The target is a xylose isomerase-like TIM barrel domain-containing protein from Bacillota: MIQIPVGLQLFSVREALAKDFAGTLQSIADIGYQNIEFAFHNIREDGTFEVDYTAAELKAMMDKLGLQVVTSHVAYHPNLDLDAVIRYNAEIGSKGIVMPCAFFRDREDAVELAKWLNASGRKSKEAGIQFYFHNHFHEFQEFDGQTIMDILLEHTDPELVQIEFDTFWALRGGVDPIAFMDKYGSRIGLLHQKDLAPSANPVNLLEKVSGHLTDEVVFSAANQEDFTEIGAGVMDIPSILKKAEELGTVQYIIVEQDQTVKGELASVKESFDNIQRLLAQ

The starting design is an 89-residue minibinder: SRLRRLLERVAREFIREYPDSARELLAILRDALEAVDRGELRTSAGMWDVMSRLFKAVGRIPDPRARAQSAELVSAFYEAWLDHAYGVD

Predicted starting complex, target first:
């Protein structure tokens, strides 16, 4: 039995949340999730944008439902008020802030992002919040024999910046998730776990692209039918979970369902039930 | 707003030359703009779905030049939405 706690990335239920925020959180708690990652990316200085609740209101709601916020995603913008994001996260009890996506034209873009990640990690650490970068598949394109992930990890301080490793997107970038975890396990504090439909072709999305890392590639390469619920696909999730336990660094395994045909709440329930069964083996 | 000006540019530049492609892109962009105007589509999570639909529609454009121009316009839409969300437009 693997003892790593399970979380849910709320991107998985974004349509339900938009219709009924509090009711959706209740349904998530009723399913059995206890740990939440928010998909809100940006908080203005006045505490608005992407979340209609003050930190105190959200914290009270989470406490009543028995839910813990473990991380939230933040998107970069030149006017990002990271101090406001940190204060909001600290007040709601969040343990981490994640940068989920960036685009790279060349090696220098990765080095510059690494500098920003270090600065952000330093600031977050002053408030007791761990800063993470979350990969997609495009970070596994190479410049001069190094992937973007290699460059980012080489140029970031392990004490300031850790990885929320998305095993699905690594596989879709042509990387064996187990091999990545062997190489960089000390840098992996969180996992995102999804599952790949048997019909997905190609598995390595970089085979479909003819060039450089672009927003077009990131937003369009994957199809809805490529995603399935944990346990219904072809990924070797039992081996990934065992590796995560062996590493000892993974604090949460976070379920994410980018697309589903089953309805969002039914989908995350199926994945919860299946990942709990796999962890109990 | 910059979002509405972008919609108008797509309409002007593509309706005459690529009417089917322009219709698809305009429909998605119009729906997104109407959602923003209603106070919806306030999150990056929701915008991700819109961007995915837009870039998939771009990928269905048969002419390589029109496809490249459309990709640039869709990228500009995302940047404009971010600027709008941060109150810079």
């Amino acid at each position: 039995m693997i003892q790593i706690p399970v979380g849910l990335q709320l991107f998985s239920v974004r349509e339900a949340l938009a219709k009924d925020f509090a009711g959706t959180l209740q349904s998530i708690a009723d399913i059995g999730y206890q740990n939440i990652e928010f998909a809100f990316h940006n908080i203005r200085e006045d505490g608005t944008f992407e979340v209609d609740y003050t930190a105190a209101e959200l914290k009270a709601m989470m406490d009543k439902l028995g839910l813990q916020v473990v991380t939230s995603h933040v998107a970069y913008h030149p006017n990002l008020d990271l101090d406001a994001v940190i204060r909001y996260n600290a007040e709601i009890g969040s343990k981490g802030i994640v940068m989920p996506c960036a685009f790279f034209r060349d090696r220098e873009d990765a080095v510059e992002l690494a500098k920003w990640l270090n600065a952000s990690g330093r600031k977050s650490k002053e408030a007791g919040i761990q800063f993470y970068f979350h990969n997609h598949f495009h970070e596994f394109q190479e410049f001069d024999g190094q992937t973007i992930m290699d460059i980012l990890l080489e140029h970031t301080d392990p004490e300031l910046v850790q990885i929320e490793f998305d095993t699905f997107w690594a596989l879709r970038g042509g990387v064996d998730p187990i091999a990545f975890m062997d190489k960089y396990g000390s840098r992996i504090g969180l996992l995102h776990q999804k599952d790949l439909a048997p019909s997905a072709n190609p598995v390595n999305l970089l085979e479909k692209v003819s060039g450089h890392l672009t927003d077009e590639v990131v937003f369009s390469a994957a199809n809805q039918e490529d995603f399935t619920e944990i346990g219904a696909g072809v990924m070797d999730i039992p081996s990934i979970l065992k590796k995560a336990e062996e590493l000892g660094t993974v604090q949460y395994i976070i379920v994410e369902q980018d697309q589903t045909v089953k309805g969002e709440l039914a989908s995350v329930k199926e994945s919860f039930d299946n990942i709990q069964r796999l962890l109990a083996q | 707003s910059r979002l509405r000006r972008l919609l108008e540019r797509v309409a002007r530049e593509f309706i005459r030359e690529y009417p089917d492609s322009a219709r698809e892109l305009l429909a998605i962009l119009r729906d997104a703009l109407e959602a923003v105007d209603r106070g919806e589509l306030r999150t990056s999570a929701g915008m991700w779905d819109v961007m995915s639909r837009l870039f998939k529609a771009v990928g269905r454009i048969p002419d390589p030049r029109a496809r490249a121009q459309s990709a640039e316009l869709v990228s500009a839409f995302y940047e404009a939405w971010l600027d709008h969300a941060y109150g810079v437009d």

Binder helices 3 and 4 face a site that combines the target's helical stretches around Arg14 and Phe219 with loops carrying Asn42, His77 and Phe103. All structures and effects here are computed predictions, judged at the binding interface rather than measured. Each round makes one substitution in the parent sequence, the best design so far.

## Round 1: L26E

Binder Leu26, in helix 2, has no steady target contact. Should I prioritize L26E when choosing which binders to make?

Prediction: Yes, modelled binding rises, and L26E joins the parent sequence. Glu26 also lacks steady contact. Elsewhere, binder Tyr78 gains packing against target Phe103 and binder Lys56 loses a hydrogen bond to target Ser220, so any benefit seems indirect.

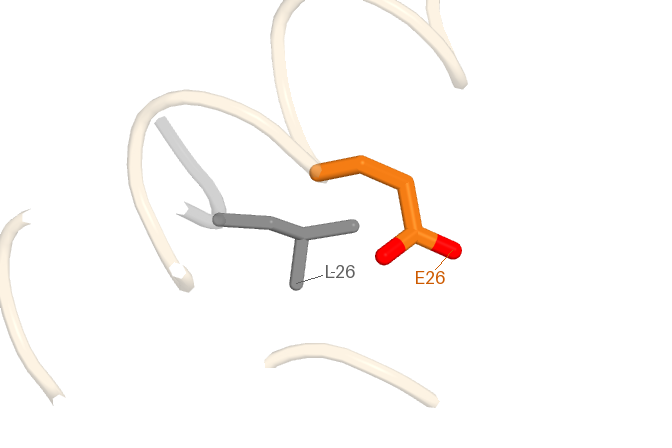
L26E with the old binder overlaid on the new pose, old side chain gray and new orange, and no target residue (otherwise blue) near enough to draw. Each close-up shows one of several predicted models, with close polar atoms joined by dashes; some don't hold up in repeat predictions, and the text doesn't count them.

## Round 2: E40R

Binder Glu40 sits in a loop without lasting target contact. If E40R were made, would binding suffer?

Prediction: Yes, binding is expected to suffer. Arg40 grazes target Glu15, while binder Arg42 comes near target Arg44, possibly causing repulsion.

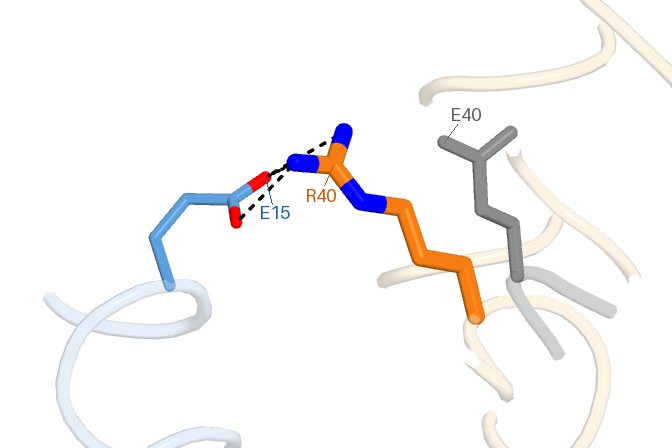
E40R with target Glu15.

## Round 3: D49N

Binder Asp49, in helix 3, rests against target Arg14 and forms a salt bridge with it. How does the D49N variant bind compared with the parent sequence?

Prediction: It binds more weakly in the model. Asn49 still packs against Arg14, but a neutral hydrogen bond probably cannot replace the charge pairing.

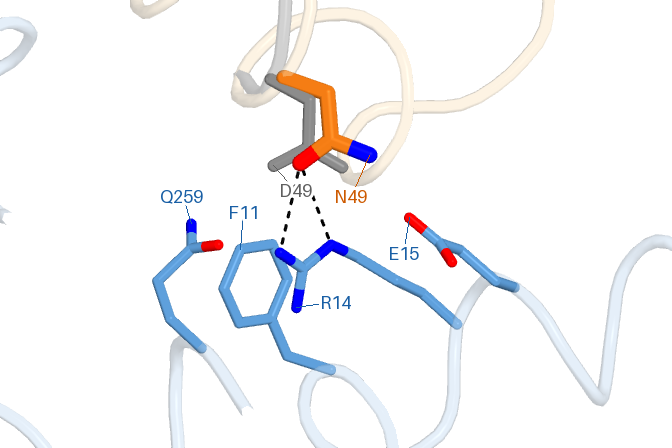
D49N with target Phe11, Arg14, Glu15 and Gln259.

## Round 4: F55I

Binder Phe55, in helix 3, lies against target Asp215, Glu216 and Phe219. Is F55I harmful or helpful to the complex?

Prediction: Very harmful, with no reliable binding pose computed. Branched isoleucine likely cannot reproduce the ring's flat packing surface.

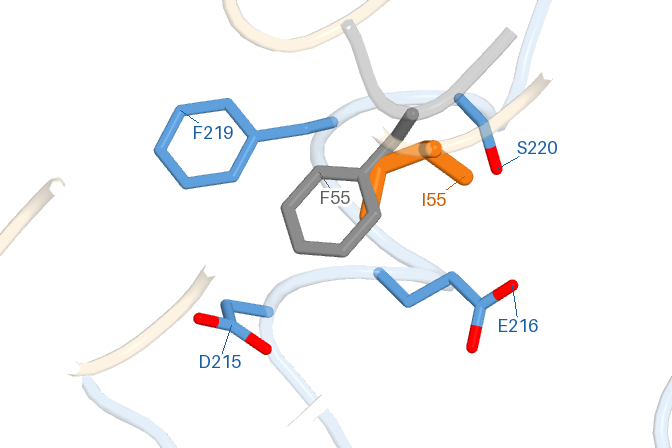
F55I overlaid on the earlier pose, with target Asp215, Glu216, Phe219 and Ser220.

## Round 5: K56F

Binder Lys56, in helix 3, touches target Ser220 and hydrogen-bonds to the backbone of target Ala222. Does K56F leave binding better or worse than the parent sequence?

Prediction: Far worse, and the modelled binder has no dependable placement. Phenylalanine cannot donate that hydrogen bond, and its rigid ring may fit poorly.

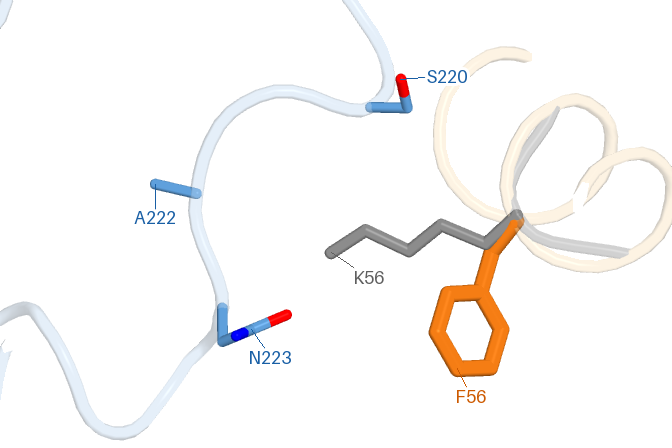
K56F overlaid on the earlier pose, with target Ser220, Ala222 and Asn223.

## Round 6: A85K

Binder Ala85, in helix 4, just brushes target Asn42. Should I prioritize A85K?

Prediction: No, computed binding falls sharply and the pose becomes uncertain. There may be too little room for lysine beside this target loop.

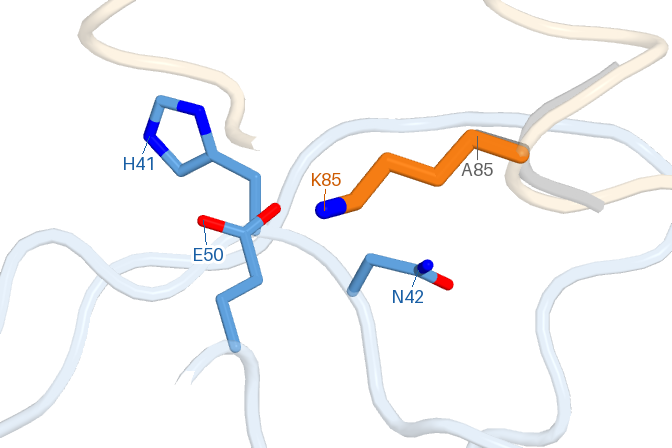
A85K overlaid on the earlier pose, with target His41, Asn42 and Glu50.

## Round 7: Y78E

Binder Tyr78, in helix 4, nestles against target Phe103 and Phe219. If Y78E were made, would binding suffer?

Prediction: Yes, predicted binding suffers greatly, and no convincing pose emerges. Glutamate presumably sacrifices aromatic packing and puts a charge against a hydrophobic patch.

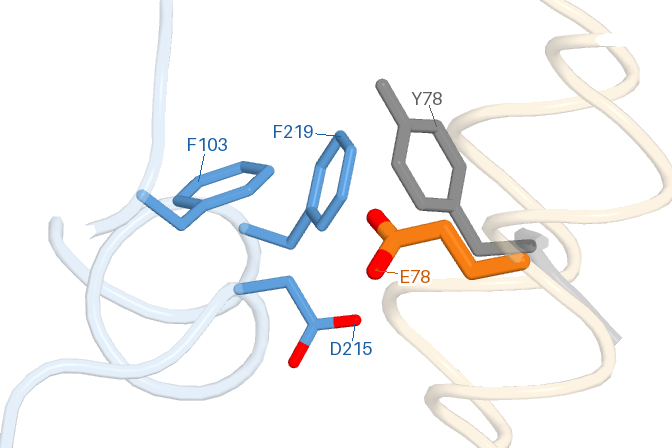
Y78E overlaid on the earlier pose, with target Phe103, Asp215 and Phe219.

## Round 8: S75D

Binder Ser75, in helix 4, hydrogen-bonds to target Asp215. How does the S75D variant bind compared with the parent sequence?

Prediction: It is expected to bind more weakly. Asp75 places a negative charge beside Asp215, where a small neutral hydroxyl seems to fit better. Contacts also shift elsewhere, including a salt bridge gained between binder Arg42 and target Asp52.

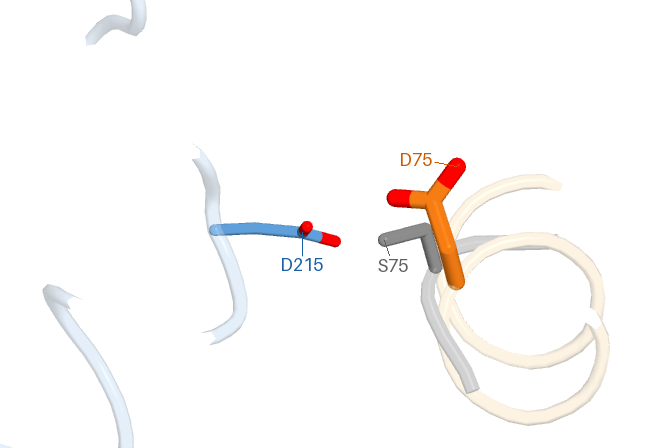
S75D with target Asp215.

## Round 9: M47V

Binder Met47, in helix 3, lightly touches target Phe219. Is M47V harmful or helpful?

Prediction: Neither; it is roughly neutral in the model, and the parent sequence keeps methionine. Val47 makes no steady contact, and binder Tyr78 leaves target Phe103, suggesting that neither lost contact is essential.

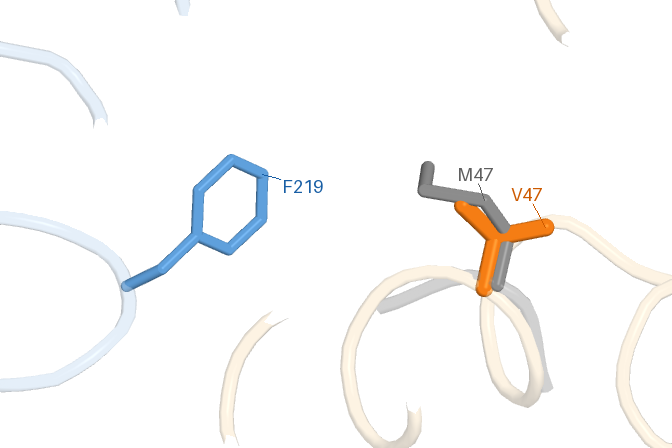
M47V with target Phe219.

## Round 10: E17R

Binder Glu17, in helix 1, has no consistent target contact. Does E17R leave binding better or worse?

Prediction: Modelled binding is better, and E17R is carried forward alongside L26E. Arg17 has no consistent contact either. Binder Met47 now settles against target Phe219, but the contacts do not clearly explain the gain.

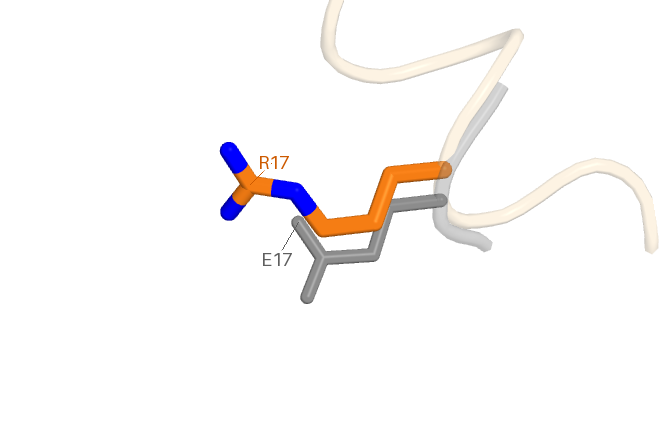
E17R, with no target residue near enough to draw.

## Round 11: Y86R

Binder Tyr86, in helix 4, packs against target Ile43, His77, Asn79 and Leu80 and hydrogen-bonds to the backbone of target Ala75. Should I prioritize Y86R?

Prediction: No, expected binding drops steeply. Arg86 retains only His77 and Asn79, and binder Val88 loses its contact with Asn79. This pocket apparently needs the ring for its hydrophobic side chains and the hydroxyl for its backbone.

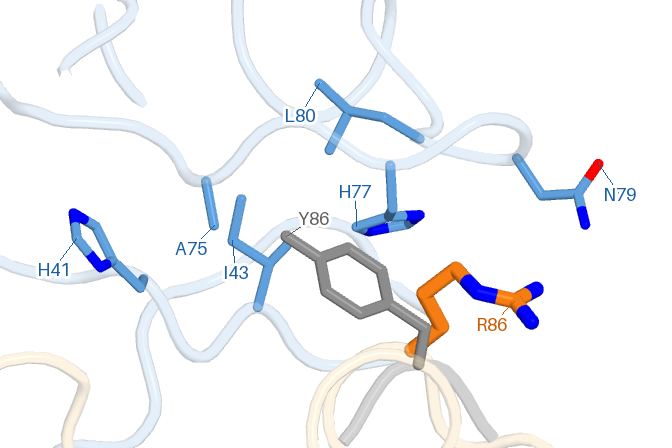
Y86R with target Ile43, Ala75, His77, Asn79 and Leu80.

## Round 12: Q69E

Binder Gln69, in helix 4, makes no lasting target contact. If Q69E were made, would binding suffer?

Prediction: Yes, computed binding suffers badly, although Glu69 makes no lasting contact either. Binder Met47 and Tyr78 lose packing against target Phe219 and Phe103, respectively, and binder Arg42 meets target Arg44 and Asp52. The binder may shift, but the size of the loss is unexplained.

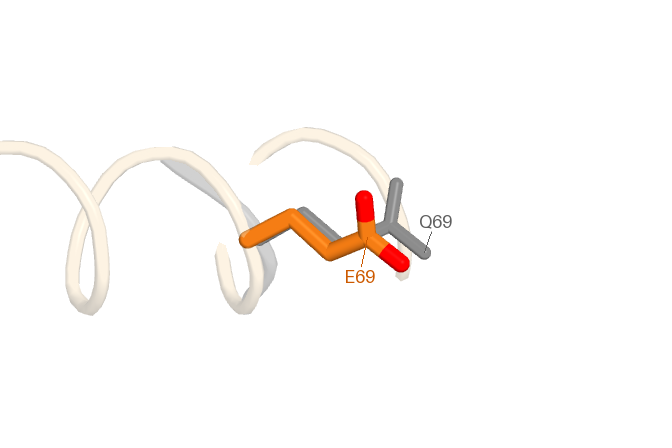
Q69E, with no target residue near enough to draw.

## Round 13: S75R

Binder Ser75 offers its hydroxyl to target Asp215. How does the S75R variant bind compared with the parent sequence?

Prediction: Its modelled binding is weaker, even though Arg75 packs against Asp215 and forms a salt bridge. Binder Met47 loses target Phe219, and binder Tyr78 loses target Phe103. With either charge faring worse, serine's small size and neutrality probably matter.

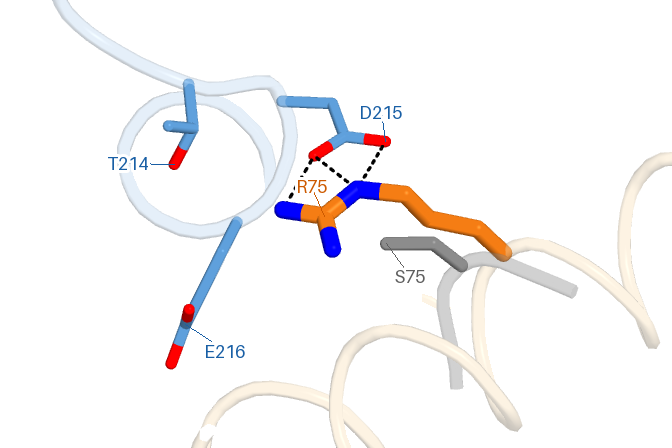
S75R with target Thr214, Asp215 and Glu216.

## Round 14: D49E

Binder Asp49 packs against and salt-bridges target Arg14, close to the like charge of target Glu15. Is D49E harmful or helpful?

Prediction: Very harmful to the computed complex. Glu49 keeps the salt bridge and hydrogen-bonds to target Gln259, but no longer packs against Arg14. Together with D49N, this suggests that both length and charge count.

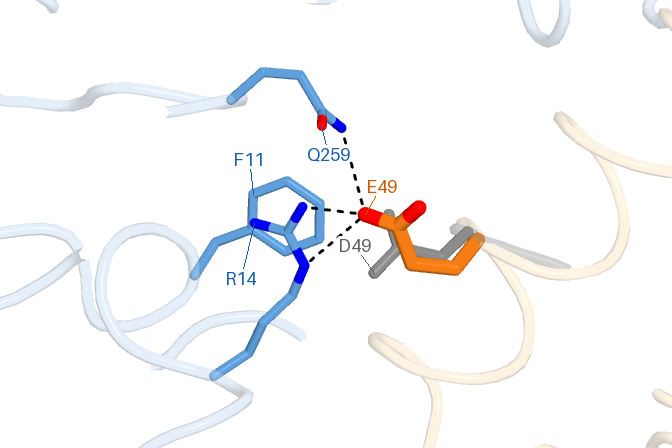
D49E with target Phe11, Arg14 and Gln259.

## Round 15: A71E

Binder Ala71, in helix 4, grazes target Glu216. Does A71E leave binding better or worse?

Prediction: Expected binding is much worse. Glu71 presses against Glu216, and the two carboxylates likely repel.

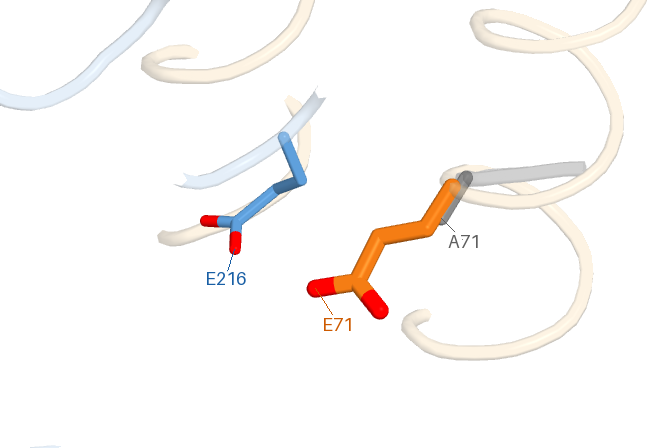
A71E with target Glu216.

## Round 16: F55H

Binder Phe55 covers target Asp215, Glu216 and Phe219. Should I prioritize F55H?

Prediction: No, predicted binding falls. His55 hydrogen-bonds to Asp215 and still contacts Glu216 and Phe219, while among other shifts binder Met47 loses its packing. Histidine costs less than isoleucine, suggesting that a flat ring helps and a larger, nonpolar one fits best.

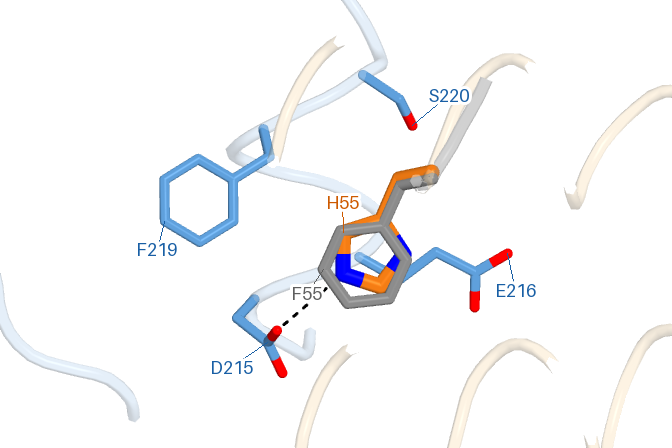
F55H with target Asp215, Glu216, Phe219 and Ser220.

## What the predictions favor

The best design carries E17R and L26E and is predicted to bind far better than the start: SRLRRLLERVAREFIRRYPDSARELEAILRDALEAVDRGELRTSAGMWDVMSRLFKAVGRIPDPRARAQSAELVSAFYEAWLDHAYGVD

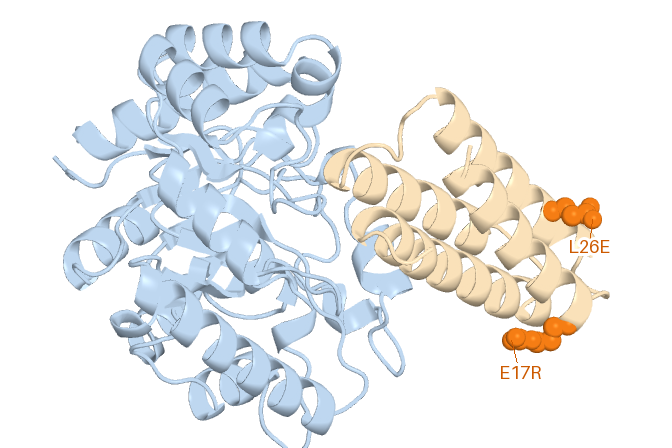
The final complex, target pale blue and binder pale orange, with binder Arg17 and Glu26 as orange spheres.

Both retained substitutions lie outside the steady contacts. At the interface, the predictions favor aromatic binder residues: Phe55 and Tyr78 against target Phe219, and Tyr86 among the loops bearing target Ile43 and Leu80. Binder Trp48 and Met51 also pack against target Phe219, but are untested.

The favored polar binder residues are a short acid, Asp49, for target Arg14; a small hydroxyl, Ser75, for target Asp215; and a flexible donor, Lys56, for the target's Ala222 backbone. Binder position 47 tolerates valine, while positions 71 and 85 do better with alanine than with the long, charged residues tried. The predictions argue against acids facing target Asp215 or Glu216, against binder Glu69 or Arg40, and against giving up close packing for a new salt bridge or hydrogen bond.